# Substitutions in an antibody against a class IV adenylate cyclase

The surface this antibody Fv covered on a Thermoprotei class IV adenylate cyclase was a helix with its neighbouring strands and loops. The helix offered lysines and glutamates around a methionine and a tyrosine, and the strands mixed polar and hydrophobic side chains.

Target: MKEREIKFRLVGKESYMKLKEWLSKECSLKSEVLEIDDYFQHPCRDFGLTDEALRLRRDERKDQVKIYLTYKGPRETSYMKVREEINIELASSKWHDEMMKILLEKLGFKHIATIEKQRIEYDCKSYTASLDIVKDLGLFVEFELKPEANPSELFGDIEKILDQNVELELVEQTYLELLLSGIRN

Starting Fv: VH: QVQLPESGPRLVKPSETLSLTCSVSGESISSSSYYWTWIRQHPGKGLEWIGNINYKGKTNYSPSLKTRLTISIDTSKNQFYLRLNSATAADTAVYYCARAKSDNDDDSDYIDSIDVWGQGTTVTVSS VL: DIVMTQSPLSLPVTPGEPASISCRSSQSDDEDDGVYLPDWYLQKPGQSPQLLIYLLFQLASGVPDRFSGSGSGTYFTLKISRVEAEDVGVYYCMQDDYYPPTFGQGTKVEIK

Backbone model:
Amino acid sequence: MKEREIKFRLVGKESYMKLKEWLSKECSLKSEVLEIDDYFQHPCRDFGLTDEALRLRRDERKDQVKIYLTYKGPRETSYMKVREEINIELASSKWHDEMMKILLEKLGFKHIATIEKQRIEYDCKSYTASLDIVKDLGLFVEFELKPEANPSELFGDIEKILDQNVELELVEQTYLELLLSGIRN
Amino acid sequence: QVQLPESGPRLVKPSETLSLTCSVSGESISSSSYYWTWIRQHPGKGLEWIGNINYKGKTNYSPSLKTRLTISIDTSKNQFYLRLNSATAADTAVYYCARAKSDNDDDSDYIDSIDVWGQGTTVTVSS
Amino acid sequence: DIVMTQSPLSLPVTPGEPASISCRSSQSDDEDDGVYLPDWYLQKPGQSPQLLIYLLFQLASGVPDRFSGSGSGTYFTLKISRVEAEDVGVYYCMQDDYYPPTFGQGTKVEIK
Repeated sequence: MKEREIKFRLVGKESYMKLKEWLSKECSLKSEVLEIDDYFQHPCRDFGLTDEALRLRRDERKDQVKIYLTYKGPRETSYMKVREEINIELASSKWHDEMMKILLEKLGFKHIATIEKQRIEYDCKSYTASLDIVKDLGLFVEFELKPEANPSELFGDIEKILDQNVELELVEQTYLELLLSGIRN
Repeated sequence: QVQLPESGPRLVKPSETLSLTCSVSGESISSSSYYWTWIRQHPGKGLEWIGNINYKGKTNYSPSLKTRLTISIDTSKNQFYLRLNSATAADTAVYYCARAKSDNDDDSDYIDSIDVWGQGTTVTVSS
Repeated sequence: DIVMTQSPLSLPVTPGEPASISCRSSQSDDEDDGVYLPDWYLQKPGQSPQLLIYLLFQLASGVPDRFSGSGSGTYFTLKISRVEAEDVGVYYCMQDDYYPPTFGQGTKVEIK
């Protein structure tokens, strides 16, 4: 399946608060989750050069924990990020994410980074909005189009959001790329 | 290193004005990146935010103190000031000046985290 | 004004053990959906407060990773995974999301 999303940095807490209020009024709250993402580098392919990613995700929700292993293929050139995604849900016992890490390491994969975020997800008509507080990186929103959805509603809503004096900066990088570049600074 | 020493009289009589100066060193008070903040600490009640001021002189005051409170700034001296009129014993506290981040929006009402604190100065309001 | 309520108010600890402090915000009468991204401060004995955690769970510069913040809605937690002797002092949560900013009452952490 191809993922179609656009990411913005929210400039300041005021923009985060205003956008949350707008989303609460215009969309339906879907979930609140703590996401802990461990990224792994392939032993022989440089994922930085090939633009691939392997992620083990632990999603902690109110009443449950979900664990996913996700492969992401290279990004297609677009103002929206379009890339192949293969997502596998693992059993949610505490041993299975530990065992998956061990398995990947035995296969030669190396852990390169952990991205931790608090995420509020909103179900909007043609898209999902994810409002993120990302550890060490700041405040963000991701809009993901639903399958086969026309992007016109999303871009119209972005204009309405901007009219509320919400300051958005387009971000082309993934959270992993932002973290790795910030480590050098 | 940024430092925020507080100065002023340590003893104030009831009904008089409590006046303190914060001298900012290690950086310019004229930065649009910060709000310059006063916070006090009551021995039995903990920390209380008093108010702030930015480099253009925009102020925000605690509603409970607003009618008695003036915060001012002198960018040429790299200082900002606290004046609290009609002091009472309830104003006895340790007073801190502090630096809070700003989102660079002149119209913003939000303050962010307080990342630099002064040493604090004890002011006693007593006969 | 938003009231921040901390629990416990006194927390005796043994070095090497975990510690946890909670903070609960009152809800704003002006808004249906309150949003809180609290800060945490530590005041060590004889010192000024220092920032530990901001925007809910971001560690301030120089703060060890044994400290963590979490929470959602109106309930927030500061955790210390393994308490060290230098961690003694009074911990304050603060909301700076709604005017005026307000602090919790403080939690005194001390060695048993």

All structures were computed, and every verdict on binding was a prediction from a modelled interface, not a measurement.

Binder residues are marked heavy or light and numbered sequentially along each chain; unmarked residues are the target's. Each step was compared with the parent sequence, the best design up to that point.

## Step 1: light glutamine 58 to leucine, light tyrosine 98 to asparagine

Predicted binding strength seemed lower than for the parent sequence. In CDR-L2, light Gln58 had hydrogen-bonded to the backbone of Val134 and Asp136, which a leucine side chain cannot do. In CDR-L3, light Tyr98 had rested against Met17. The variant could not be placed reliably, so its contacts were unknown.

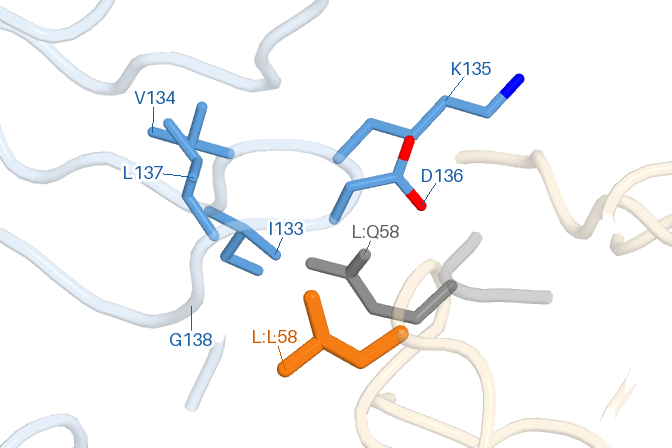
Light glutamine 58 (gray) to leucine (orange), with target residues in blue, including Val134, Lys135 and Asp136. Throughout, dashed lines are the polar contacts of just the one model drawn; the text goes by what most predictions agree on, which may be fewer bonds.

## Step 2: light glycine 34 to phenylalanine, light tyrosine 36 to serine

The prediction was a probable large improvement, and this variant became the parent sequence. Neither CDR-L1 position had engaged the target steadily. Now light Ser36 lay against Tyr16 and hydrogen-bonded to Lys20, which also bonded to the backbone of light Phe34. A smaller residue may have let the loop approach the helix, though neither substitution was tested separately.

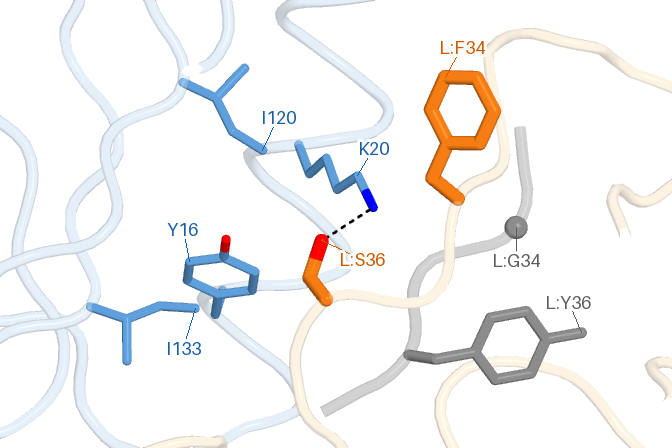
Light tyrosine 36 to serine and light glycine 34 to phenylalanine, near Tyr16 and Lys20.

## Step 3: heavy tyrosine 35 to tryptophan, light phenylalanine 57 to tyrosine, light leucine 59 to arginine

Modelling indicated improved binding, and all three were carried forward. In CDR-L2, light Tyr57 kept the ring's packing across the strands and added a hydrogen bond to Glu116, a natural partner for a hydroxyl. Light Arg59 formed a salt bridge with Asp136 where leucine had been idle. Heavy position 35, in CDR-H1, stayed out of contact, while heavy Asn104 in CDR-H3 engaged the start of the helix.

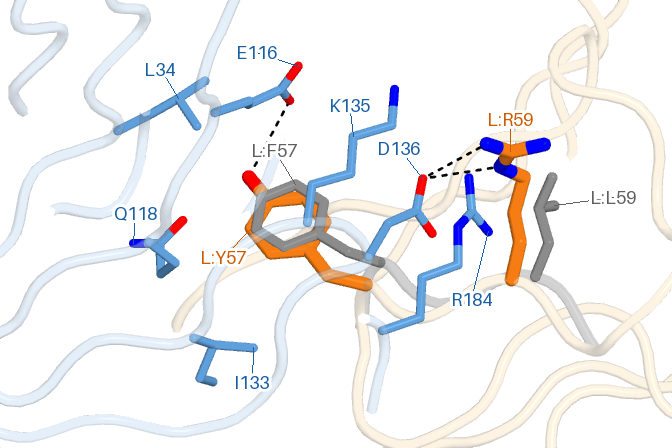
Light phenylalanine 57 to tyrosine and light leucine 59 to arginine, near Glu116 and Asp136.

## Step 4: heavy aspartate 105 to arginine, light leucine 56 to tryptophan

This variant was predicted to bind far less tightly. Heavy Asp105 had made a backbone hydrogen bond to Glu167 despite their like charges, and light Leu56 had leaned on Ile133. Tryptophan may have been too bulky there, but no dependable structure emerged to check this.

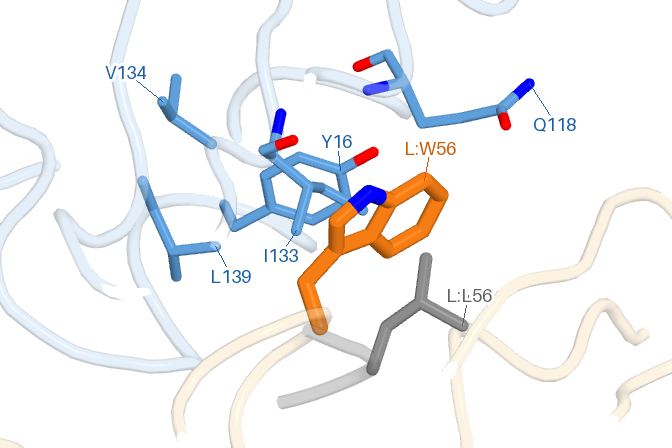
Light leucine 56 to tryptophan, overlaid on the parent's pose beside Gln118 and Ile133.

## Step 5: heavy isoleucine 111 to glutamate, light aspartate 96 to tryptophan

Computed binding strength seemed lower. These CDR-H3 and CDR-L3 positions only grazed Lys13, before and after, so their own contacts explained little. Elsewhere, heavy Asn104 lost its bonds to the backbone of Val11 and Glu14.

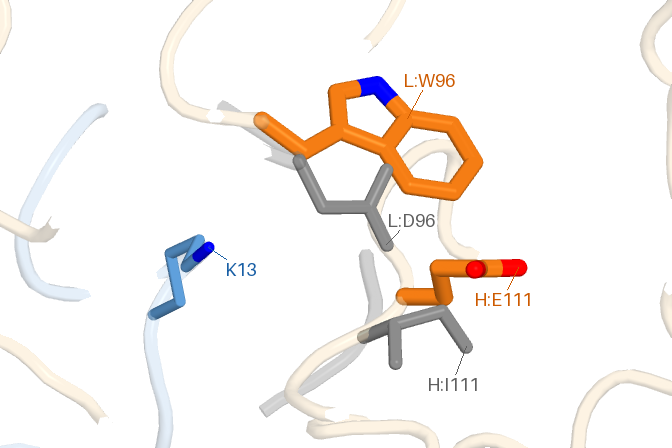
Light aspartate 96 to tryptophan and heavy isoleucine 111 to glutamate, beside Lys13.

## Step 6: heavy tyrosine 110 to arginine, heavy aspartate 112 to valine, light arginine 59 to tyrosine

The prediction was a probable wash, so the parent sequence stayed. Heavy Arg110 covered Lys13, Glu14 and Met17 as tyrosine had. Heavy Val112 exchanged a hydrogen bond to Lys13 for packing, and light Tyr59 traded the Asp136 salt bridge for contact with Lys135. New contacts from heavy Asp103 may have offset the losses.

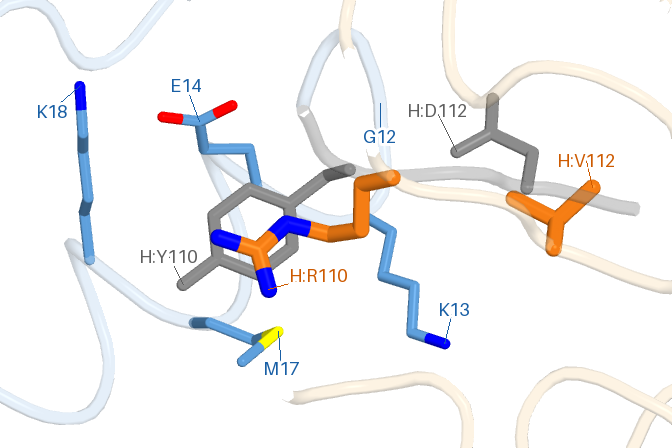
Heavy tyrosine 110 to arginine and heavy aspartate 112 to valine, near Lys13, Glu14 and Met17.

## Step 7: heavy isoleucine 111 to glycine, light tyrosine 57 to phenylalanine

The model reported greatly impaired binding. Lacking the hydroxyl, light Phe57 lost Glu116, and its backbone bond to Asp136 went too. Heavy Gly111 gave up a marginal contact with Lys13, and its flexibility may have loosened CDR-H3.

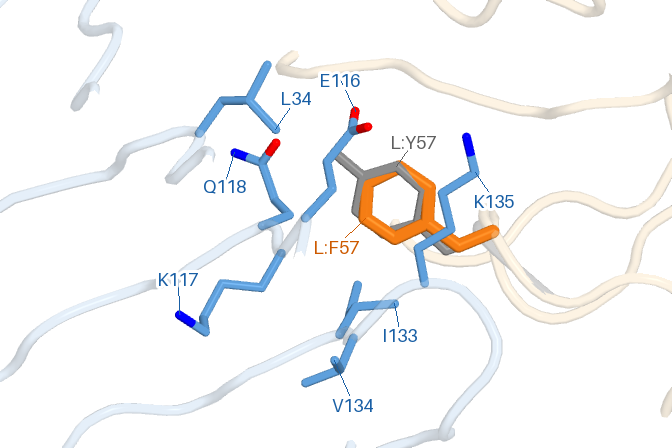
Light tyrosine 57 to phenylalanine, among Glu116, Gln118 and Ile133.

## Step 8: heavy asparagine 104 to tyrosine, heavy aspartate 105 to asparagine

This variant was expected to bind less tightly. Heavy Asn104 had hydrogen-bonded to Ser15 and the backbone of Val11, Lys13 and Glu14, whereas tyrosine merely brushed Val11 and Glu167. Heavy Asn105 lost the backbone bond to Glu167. A compact amide probably suited the exposed backbone at the helix start better than a ring did.

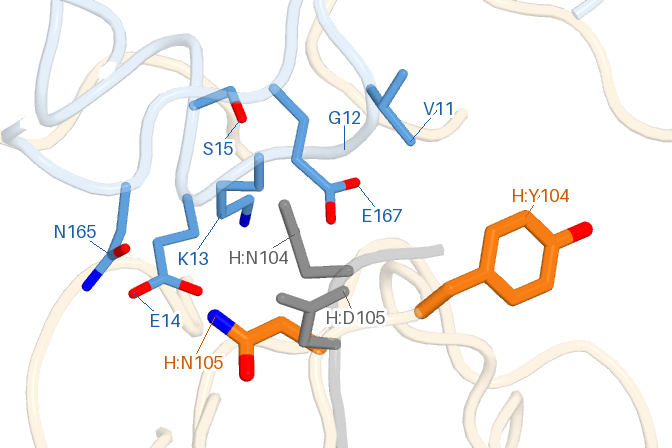
Heavy asparagine 104 to tyrosine and heavy aspartate 105 to asparagine, near Val11, Glu14 and Glu167.

## Step 9: light tyrosine 57 to phenylalanine, light aspartate 96 to glutamate

Modelled binding strength seemed far lower. Light Phe57 kept most of its packing but lost the hydrogen bonds to Glu116 and Asp136. Light Glu96 gained a backbone bond to Lys13, leaving the missing hydroxyl as the likelier cause.

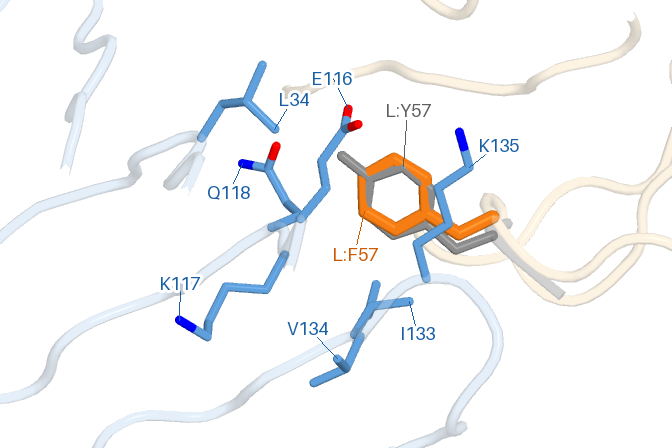
Light tyrosine 57 to phenylalanine, beside Glu116, Lys117 and Lys135.

## Step 10: heavy tyrosine 110 to phenylalanine, light aspartate 96 to asparagine

A probable impairment was predicted. Heavy Phe110 retained tyrosine's contacts along the helix, and light Asn96 gained a hydrogen bond to Lys13. Neither accounted for the decline, which may have reflected heavy Asn104 slipping from Val11 and Gly12, or the charge removed near Lys13.

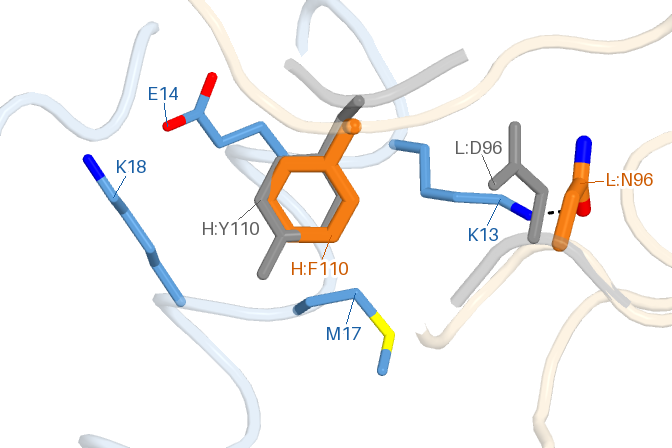
Heavy tyrosine 110 to phenylalanine and light aspartate 96 to asparagine, near Lys13 and Met17.

## Step 11: light tyrosine 54 to glutamine, light aspartate 97 to glutamate

Modelling pointed to impaired binding. Light Glu97 still touched Met17 but lost aspartate's salt bridge to Lys13, and the antibody shifted on the target. Side-chain length may have mattered, although light position 54, a framework site with no steady contact either way, could have acted indirectly.

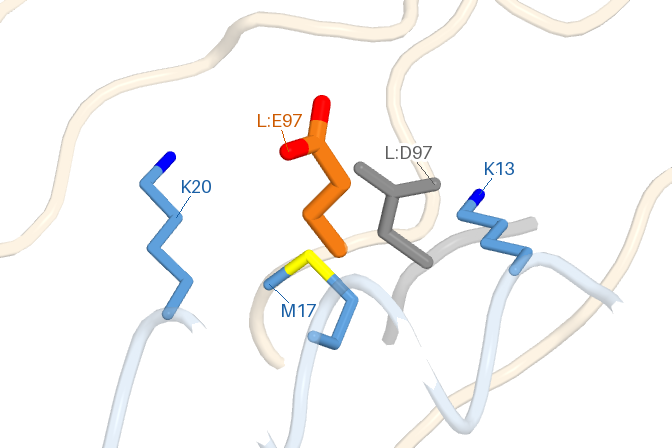
Light aspartate 97 to glutamate, with Lys13, Met17 and Lys20.

## Step 12: light serine 36 to proline, light tyrosine 57 to phenylalanine

This variant was computed to bind much less tightly. Each substitution removed a hydroxyl: light Pro36 no longer bonded to Lys20, and light Phe57 stayed against the strands without bonding to Glu116 or Asp136. Packing apparently could not replace these polar links.

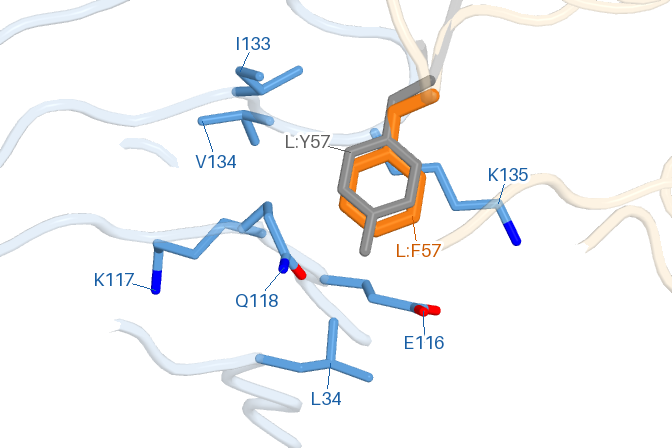
Light tyrosine 57 to phenylalanine, with Glu116, Ile133 and Lys135.

## Step 13: heavy asparagine 104 to serine, heavy tyrosine 110 to arginine, light arginine 59 to phenylalanine

Predicted affinity seemed lower. Of asparagine's network, the shorter heavy Ser104 kept only the bond to Val11. Light Phe59 met Lys135 instead of pairing with Asp136. Heavy Arg110 kept the helix packing and added a salt bridge to Glu14, apparently too little to compensate.

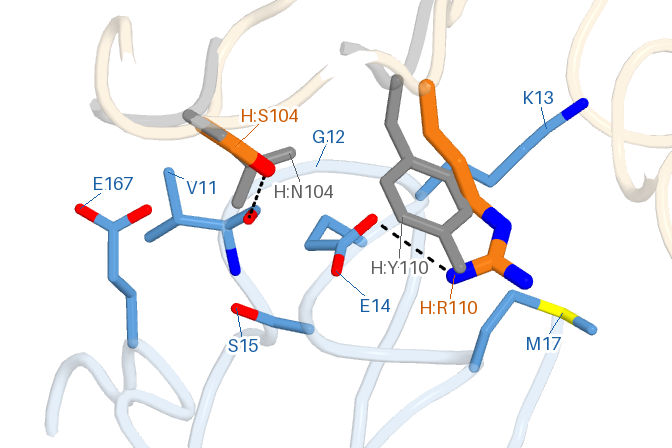
Heavy asparagine 104 to serine and heavy tyrosine 110 to arginine, near Val11, Glu14 and Met17.

## Step 14: heavy asparagine 104 to glycine, heavy tyrosine 110 to histidine, light aspartate 96 to glutamate

The prediction was a probable severe impairment. Heavy Gly104, with no side chain, lost hold of the helix start, and the smaller heavy His110 only skimmed Glu14. These losses presumably outweighed the new salt bridge from light Glu96 to Lys13.

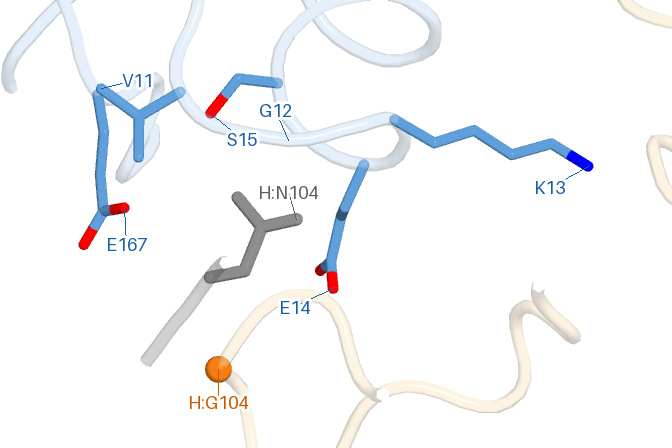
Heavy asparagine 104 to glycine, beside Val11 through Ser15.

## Step 15: light aspartate 96 to isoleucine, light aspartate 97 to tyrosine

The model gave sharply impaired binding. Light Ile96 remained at the fringe of Lys13, while light Tyr97 kept the packing against Lys13 and Met17 but could not form the salt bridge. Removing both carboxylates probably left CDR-L3 poorly matched to the helix's lysines.

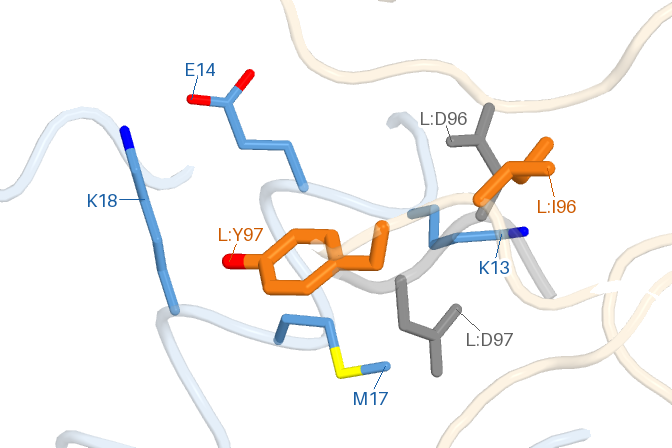
Light aspartate 97 to tyrosine and light aspartate 96 to isoleucine, near Lys13 and Met17.

## Step 16: light serine 36 to tryptophan, light aspartate 97 to tyrosine

This variant was expected to bind far less tightly. Light Trp36 lost the hydrogen bond to Lys20, and light Tyr97 held Met17 but released Lys13. Both lysines thus lost small polar partners, a plausible reason for the drop.

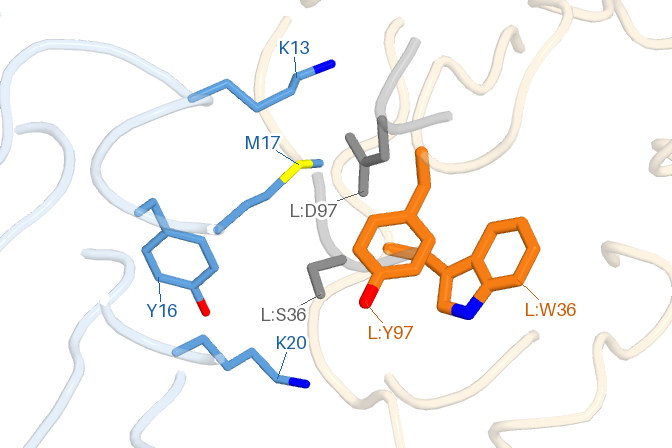
Light aspartate 97 to tyrosine and light serine 36 to tryptophan, near Lys13, Met17 and Lys20.

## Step 17: heavy isoleucine 111 to proline, light leucine 37 to serine

Predicted binding strength seemed higher, and both substitutions were kept. Heavy Pro111 turned a glancing contact with Lys13 into a backbone hydrogen bond, while heavy Asp103 gained a bond to Lys13 and heavy Tyr110 one to Glu21. In CDR-L1, light Ser37 gave up leucine's backbone bond to Lys13 and its packing against Lys13, Tyr16, Ile133 and Leu139. Proline may have stiffened CDR-H3 favorably, or serine may have made room for the loops to settle.

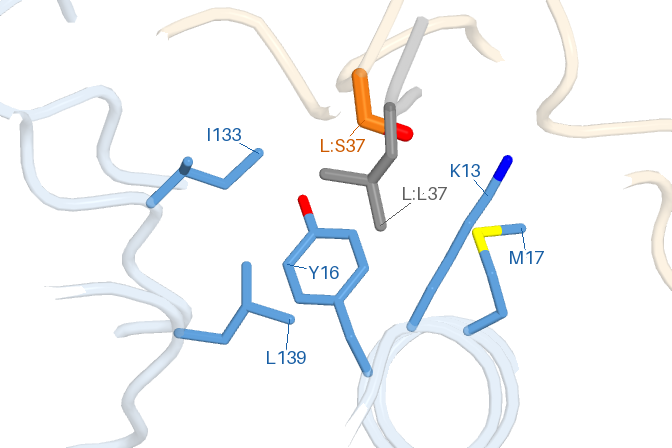
Light leucine 37 to serine, among Lys13, Tyr16, Ile133 and Leu139.

## The resulting design

The best design combined the substitutions of steps 2, 3 and 17, and was predicted to bind far better than the start, with a confidently modelled interface.

Final Fv: VH: QVQLPESGPRLVKPSETLSLTCSVSGESISSSSYWWTWIRQHPGKGLEWIGNINYKGKTNYSPSLKTRLTISIDTSKNQFYLRLNSATAADTAVYYCARAKSDNDDDSDYPDSIDVWGQGTTVTVSS VL: DIVMTQSPLSLPVTPGEPASISCRSSQSDDEDDFVSSPDWYLQKPGQSPQLLIYLLYQRASGVPDRFSGSGSGTYFTLKISRVEAEDVGVYYCMQDDYYPPTFGQGTKVEIK

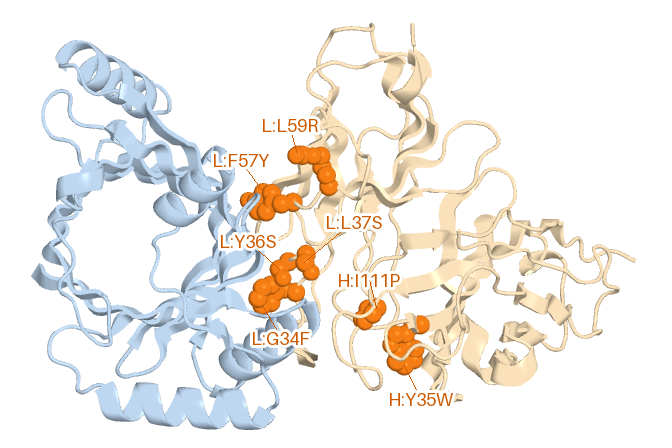
The final complex, with the target pale blue, the binder pale orange and side chains that differ from the start as orange spheres.

## What this target wanted

On the strands, the predictions favored tyrosine at light 57, offering a ring for packing and a hydroxyl for Glu116, beside leucine at light 56 against Ile133.

Along the helix, they favored small polar or acidic partners for the lysines: serine at light 36, introduced with phenylalanine at light 34, and aspartates at light 96 and 97, which finally paired with Lys13 and Lys20 respectively. Heavy Tyr110 and light Tyr98 covered Met17, and heavy Asn104 bonded to backbone just before the helix. Heavy Pro111 and light Ser37 were favored as a pair.

The predictions argued against phenylalanine at light 57, replacing heavy Asn104 or light Asp97, and tryptophan at light 36 or 56. Because every substitution had companions, each preference remained an inference, firmest where it recurred with different partners.